Tuning a minibinder against the bleomycin resistance protein

A proline flanked by a histidine and an asparagine marked the binding site on the target, the bleomycin resistance protein from Flavobacterium. It sat in a loop, near a helical surface that mixed aromatic and charged side chains. A 66-residue minibinder was modelled across both features.

Target sequence: MIEHIHPKLPMRNRAQTVEFYEKFLKFADVSAMPYPEYLILEKDNCELHFFLFENLVPEENYGQIYLRVRDIKSFYNELLSRNVPIHPNGNLEEKPWGQLEFSMLDPDNNLLTFGESL

Starting binder: GTVEHDGVTFTREQLRAMVDDFEAELGKNAAASLRRLLDKPTPESLESVFIYLGKRAFLEWLEARQ

Co-folded model of the target and the binder:
């Protein structure tokens, strides 16, 4: 039986990734040992994993995750109030598939889409 | 310099120049996100751009401009 699934995304710089996710999204570094090549972040009992890929070309990065959230309007407005960078085409918007969504890019061009059912 | 983060001072003009220099590495969408913040400059928006670009990359970029 599969019990859990945790996304694994590339990062070019561990410290940069930690700062982005802690400052902007309030994730916490929960790595048991701070290996420079791997990172585990946690928020609200959800884990994101990152592997070091220093030679990543961001425009060639296909990393993306969908985060289902509650109270997405409040969450979005809180991010805007803290000047968190939002994807230029990813403002909060109702989608034809019945979701209210917004998106953002991390420093390695991983796409984070946040959604809530209408 | 007008803003400080993690022991580094920087200006809007420096951050804009770095975004322009690094657009190919950032990707067009990331560069556009950062330019939005630079177009409405506050200490907080400039700090957010710096955090996104990264301290190490900024210091290396600054040194190379000498």
């Amino acid at each position: 039986m599969i019990e859990h699934i945790h996304p694994k995304l590339p990062m070019r710089n561990r410290a940069q990734t930690v700062e982005f996710y802690e400052k902007f999204l309030k994730f916490a570094d929960v790595s048991a040992m701070p290996y420079p090549e791997y990172l585990i972040l946690e928020k609200d009992n959800c884990e994101l994993h990152f592997f070091l890929f220093e030679n990543l070309v961001p425009e060639e990065n296909y990393g993306q995750i969908y985060l289902r959230v509650r109270d997405i309007k409040s969450f979005y407005n809180e991010l805007l109030s803290r000047n968190v960078p939002i994807h230029p085409n990813g403002n909060l918007e109702e989608k034809p598939w019945g979701q209210l969504e917004f998106s953002m890019l991390d420093p390695d061009n991983n796409l984070l889409t946040f959604g809530e059912s209408l | 310099g007008t803003v400080e983060h993690d022991g580094v001072t920087f200006t809007r003009e420096q951050l804009r120049a770095m975004v322009d220099d690094f657009e190919a590495e950032l990707g067009k969408n990331a560069a556009a996100s950062l330019r939005r913040l630079l177009d409405k400059p506050t200490p907080e928006s400039l700090e957010s751009v710096f955090i996104y670009l990264g301290k190490r990359a900024f210091l290396e970029w600054l040194e190379a401009r000498q």

All structures and effects on binding described here came from computational prediction, and none was measured in a laboratory.

At the start, binder helix 2 lay along the loop, with N29, A32 and R36 against that proline, target P88. Helix 3 placed I51 against target E19, K23 and F24, and Y52 against target F20, D106 and P107. A script chose the replacements and applied them to the best design so far, called the reference.

Design 1. Consider R12→E in binder helix 1: relative to the starting binder, predicted affinity was raised. Neither side chain made a steady contact with the target, and binder S33 and R36 lost hydrogen bonds to the backbone of target I86 and P88. The contacts did not explain the gain, though reversing a charge might have altered longer-range electrostatics. This design became the reference.

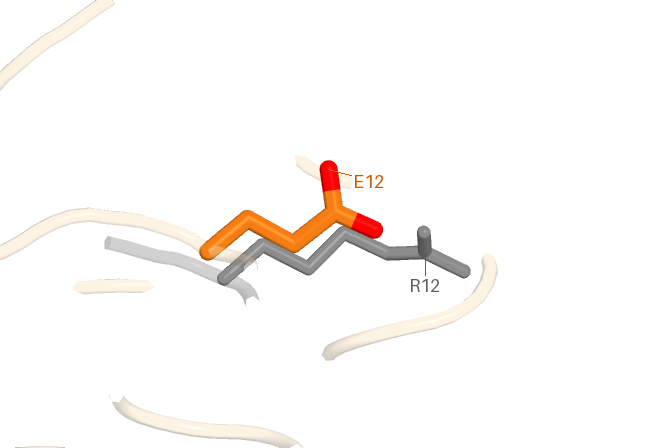
Binder R12→E, with the old side chain gray and the new one orange; target residues, blue in close-ups, are too distant to appear here. Each close-up shows one of several predicted models, with close polar atoms joined by dashes; the text counts only contacts that most of the models share.

Design 2. With the reference as the baseline, E25→F in helix 1 sharply lowered predicted affinity. The glutamate had formed a salt bridge and a backbone hydrogen bond with target R12. The phenylalanine could not be placed reliably, so its contacts were uncertain. Losing the charge pair was a plausible cause, and E25 stayed.

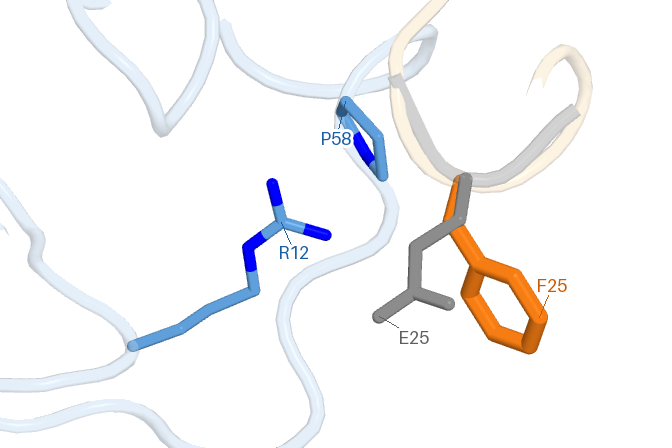
Binder E25→F beside target R12 and P58.

Design 3. The variant carrying S45→Q and I51→H, both in helix 3, was predicted to be strongly affinity-lowering. Position 45 rested against target N83 before and after. Histidine at 51 hydrogen-bonded to target E19 and still met K23, but gave up the isoleucine's contact with F24. Binder H5 also lost its bond to E19. Trading nonpolar packing for a polar contact may have hurt, but the two replacements were not separated, and both were dropped.

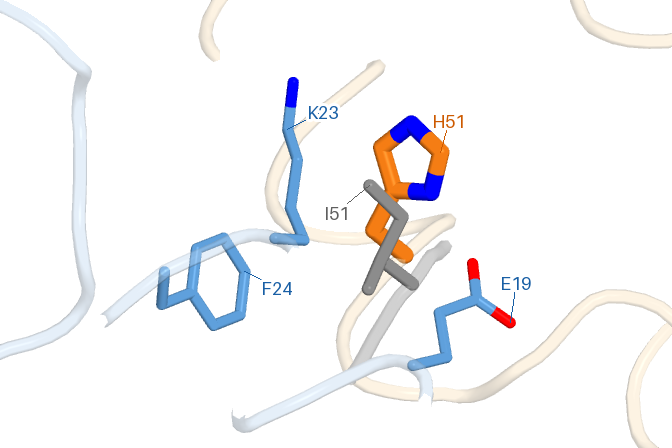
Binder I51→H with target E19, K23 and F24.

Design 4. For R36→W in helix 2, the computed effect was highly unfavorable for binding. In the reference, the arginine hydrogen-bonded to target N91, whereas the tryptophan's placement was uncertain. A flexible, polar side chain probably suited the loop better than a bulky ring system. R36 was retained.

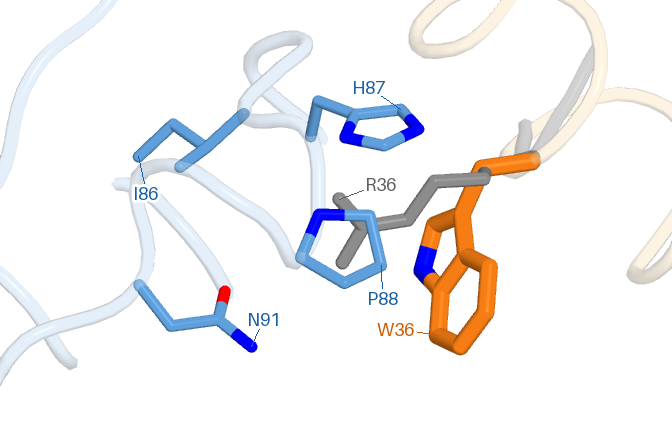
Binder R36→W with target I86, H87, P88 and N91.

Design 5. The binder with I51→Y was a much weaker predicted hit than the reference. Tyrosine still lay against target E19 and K23 but, like histidine, missed F24. Again binder H5 lost its bond to E19, and binder Y52 lost its packing against target D106. This single replacement, also discarded, suggested that a branched aliphatic side chain fitted beside F24 better than a polar ring.

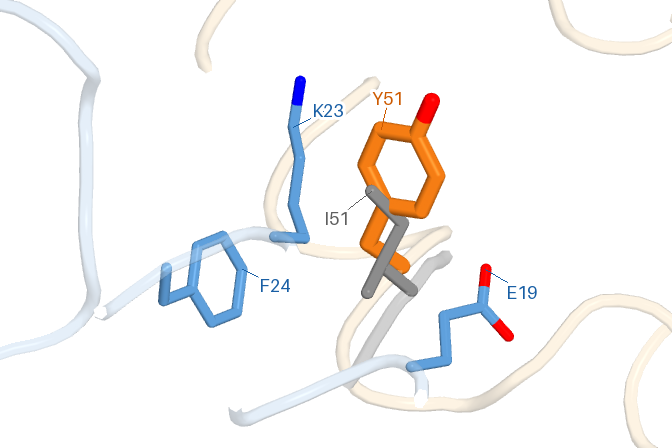
Binder I51→Y with target E19, K23 and F24.

Design 6. Consider N29→K in helix 2: modelled affinity fell far below that of the reference. Asparagine had nestled against target H87 and P88, while lysine touched H87 and L105. The longer, charged chain may have been unable to sit as snugly against the proline. N29 remained.

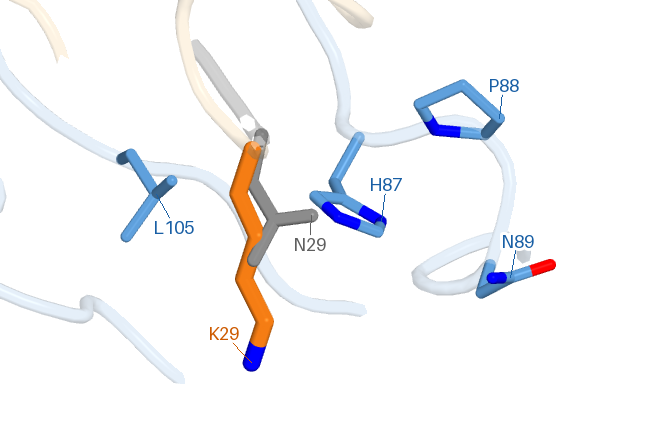
Binder N29→K with target H87, P88, N89 and L105.

Design 7. Against the same baseline, L37→M in helix 2 greatly lowered expected affinity. Leucine had leaned on target N83 and P85, and the model gave methionine no dependable position. Both are hydrophobic, so leucine's branched shape may have mattered, although the uncertain structure could not confirm this. The leucine stayed.

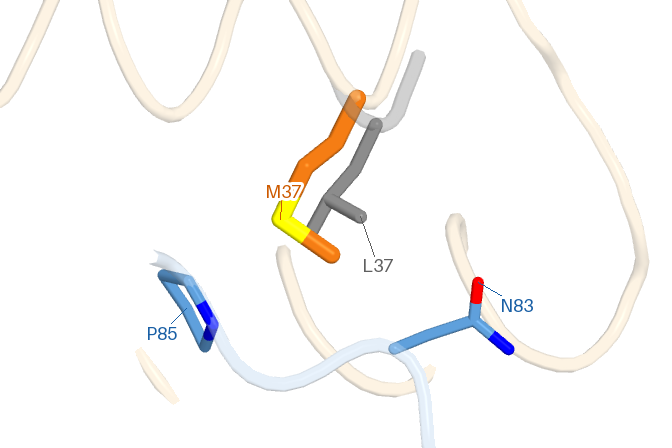
Binder L37→M beside target N83 and P85.

Design 8. Variant L26→N, in helix 1, was predicted to be affinity-enhancing. Leucine had only grazed target P58 and N109. Asparagine packed against P58 and hydrogen-bonded to target R12, plausibly making better use of a polar neighborhood. Elsewhere, contacts with target H87 rearranged, while binder H5 lost its bond to target E19 and binder L34 its packing against target P85. The new reference carried E12 and N26.

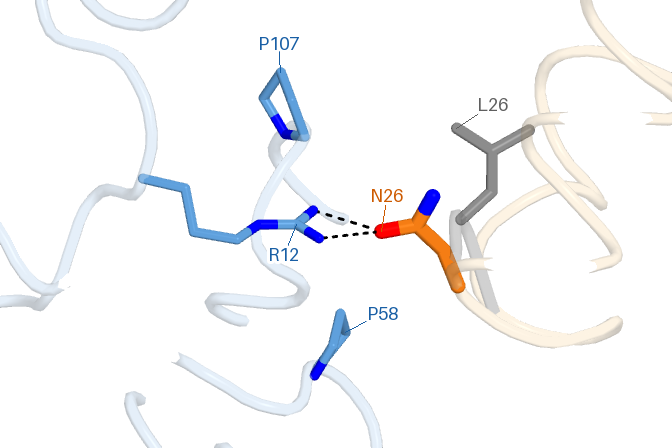
Binder L26→N with target R12, P58 and P107.

Design 9. For E25→D in helix 1 with L53→S in helix 3, the computed effect was unfavorable for binding. E25 only brushed target R12 in this reference, and the shorter aspartate had no steady partner. Serine kept the backbone hydrogen bond from position 53 to target Q16. Either reduced reach at 25 or lost hydrophobic bulk at 53 could have been responsible. Neither replacement was kept.

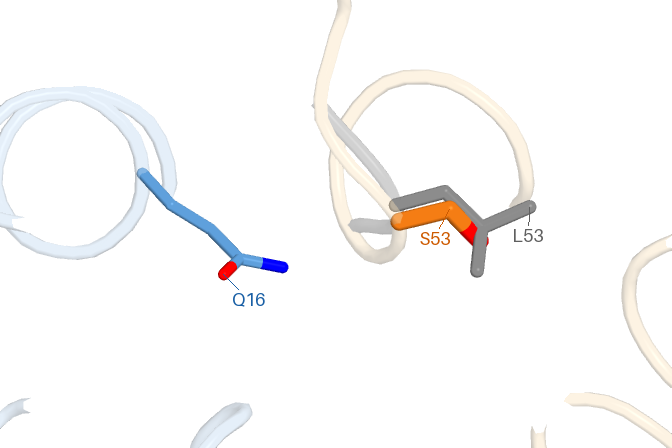
Binder L53→S beside target Q16.

Design 10. The binder with L53→F in helix 3 and K55→F in helix 4 was a far weaker predicted hit than the reference. Position 53 lost its backbone bond to target Q16, and position 55 its faint contact with target E19. Neighboring binder Y52 lost its hydrogen bonds to the backbone of target L105 and D106. One or both rings may have displaced this end of helix 3, and the pair was rejected.

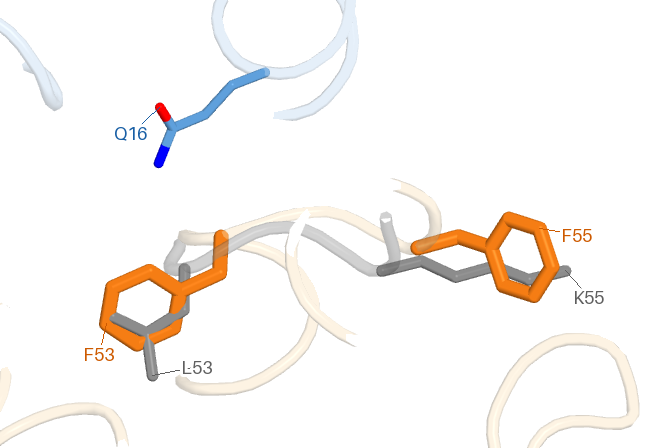
Binder L53→F and K55→F with target Q16.

Design 11. Consider N26→L in helix 1 together with R56→E in helix 4: relative to the reference, predicted affinity was raised. The restored leucine gave up the hydrogen bond to target R12, but binder E25 formed a salt bridge with that arginine, and binder H5 regained target E19. Where R56 had lacked a steady partner, E56 hydrogen-bonded to target N13. This design differed from design 1 only by R56→E, yet outranked a design that had already beaten it, which pointed to a benefit from E56. It became the reference.

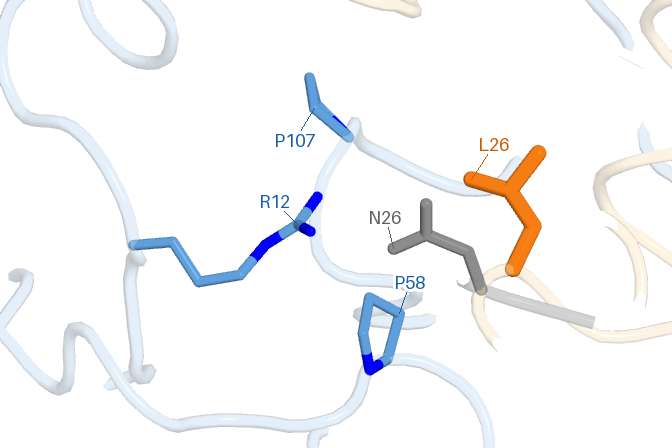
Binder N26→L with target R12, P58 and P107.

Design 12. With this new reference as the baseline, R16→Q in helix 1 steeply lowered computed affinity. Neither residue touched the target steadily, yet binder E25 lost its salt bridge to target R12 and binder H5 its bond to target E19. The effect was presumably indirect, perhaps through the binder's fold or charge. R16 was kept.

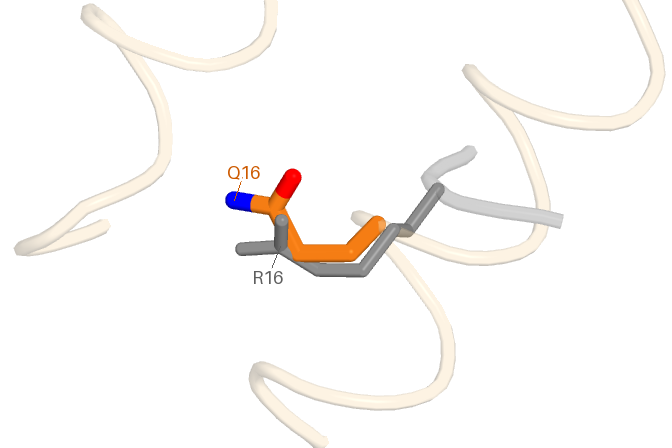
Binder R16→Q, with no target residue near enough to draw.

Design 13. The variant pairing R16→Q with F22→N, also in helix 1, was predicted to be strongly affinity-lowering. Neither position had a steady target contact before or after, and the same E25 and H5 interactions disappeared. Since R16→Q alone had already caused a large drop, the contribution of F22→N could not be judged. Both were set aside.

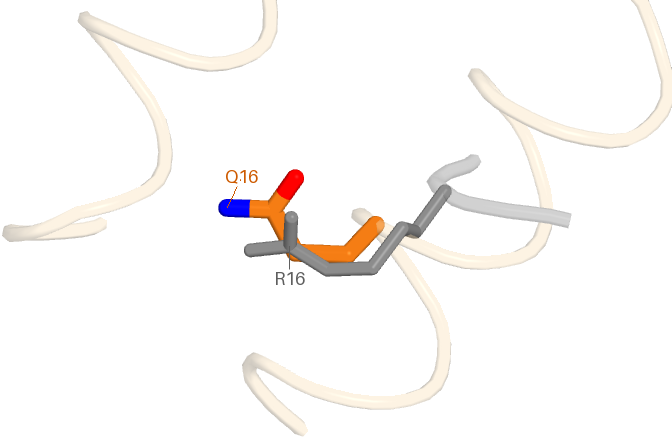
Binder R16→Q in design 13, with no target residue close enough to show.

Design 14. For P41→G, in the loop between helices 2 and 3, the modelled effect was very unfavorable for binding. Neither residue engaged the target steadily. Binder K40 gained a hydrogen bond to target N83, but binder N29 and E25 lost theirs to target H87 and E59. Glycine may have loosened a turn that positioned the helices, and the proline stayed.

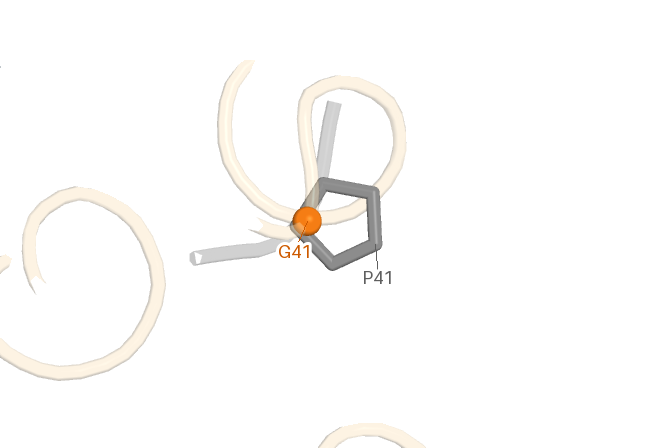
Binder P41→G, with no target residue within drawing range.

Design 15. The binder with E44→L in helix 3 was a much weaker predicted hit than the reference. Glutamate had skimmed target N83, and leucine made only glancing contact with S81 and N83. Binder E25 lost its salt bridge, while binder D6 came close to the like-charged target E19. The leucine apparently found little to bury at this polar edge, and it was not kept.

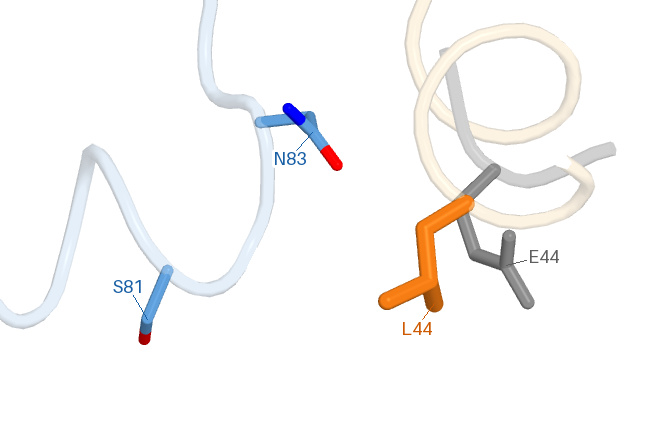
Binder E44→L beside target S81 and N83.

Design 16. Consider A24→I with L26→R, both in helix 1: expected affinity dropped far below that of the reference. Isoleucine lost alanine's slight contact with target E59. Arginine pressed against target P58 and R12, bringing two positive charges together, and binder E25 lost its contacts with target R12, P58 and E59. Repulsion was a reasonable explanation, although A24→I could have contributed. Neither was adopted.

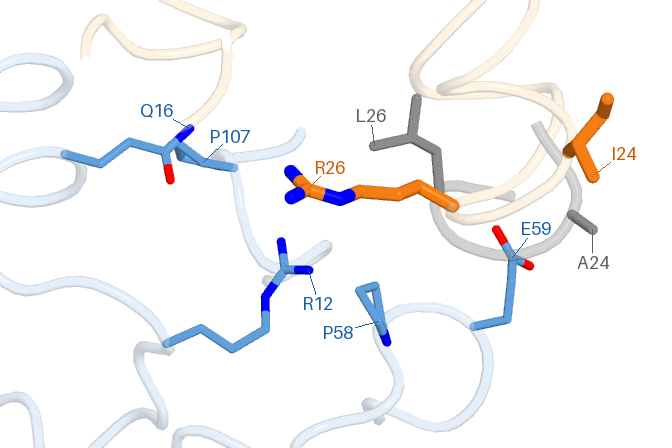
Binder L26→R and A24→I with target R12, Q16, P58, E59 and P107.

The best overall was design 11, which ranked far above the start in predicted binding and had a confidently modelled interface. Its only net replacements were R12→E and R56→E.

Final binder: GTVEHDGVTFTEEQLRAMVDDFEAELGKNAAASLRRLLDKPTPESLESVFIYLGKEAFLEWLEARQ

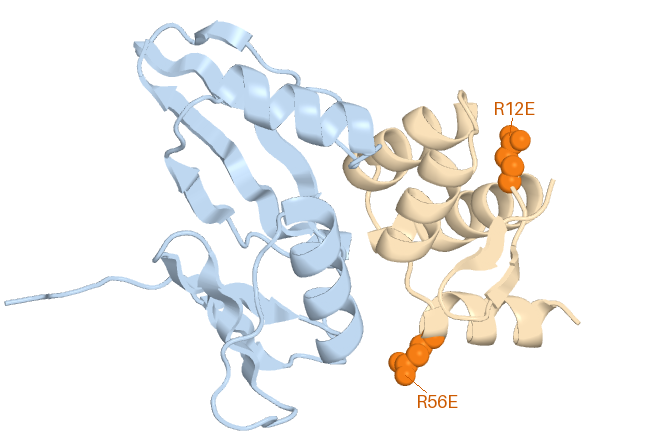
The whole final complex, with the target pale blue, the binder pale orange and side chains that differ from the start as orange spheres.

Along the target's P85–N91 loop, the predictions favored a compact amide at binder position 29 against H87 and P88, arginine at 36 reaching N91, and leucine at 37 against P85. On the helical surface, they favored isoleucine at 51 against target F24. Binder S48 and Y52 added packing and hydrogen bonds to the target backbone, though neither was varied. Near target R12 and N13, glutamates at binder positions 25 and 56 were preferred, with leucine or asparagine workable at 26.

The predictions argued against rings at binder positions 25, 36 and 51, lysine at 29, methionine at 37 and leucine at 44. Paired replacements also cast doubt on a positive charge beside target R12 and on extra bulk near binder Y52. Away from direct contact, the favored binder carried glutamate at 12 and kept both R16 and P41.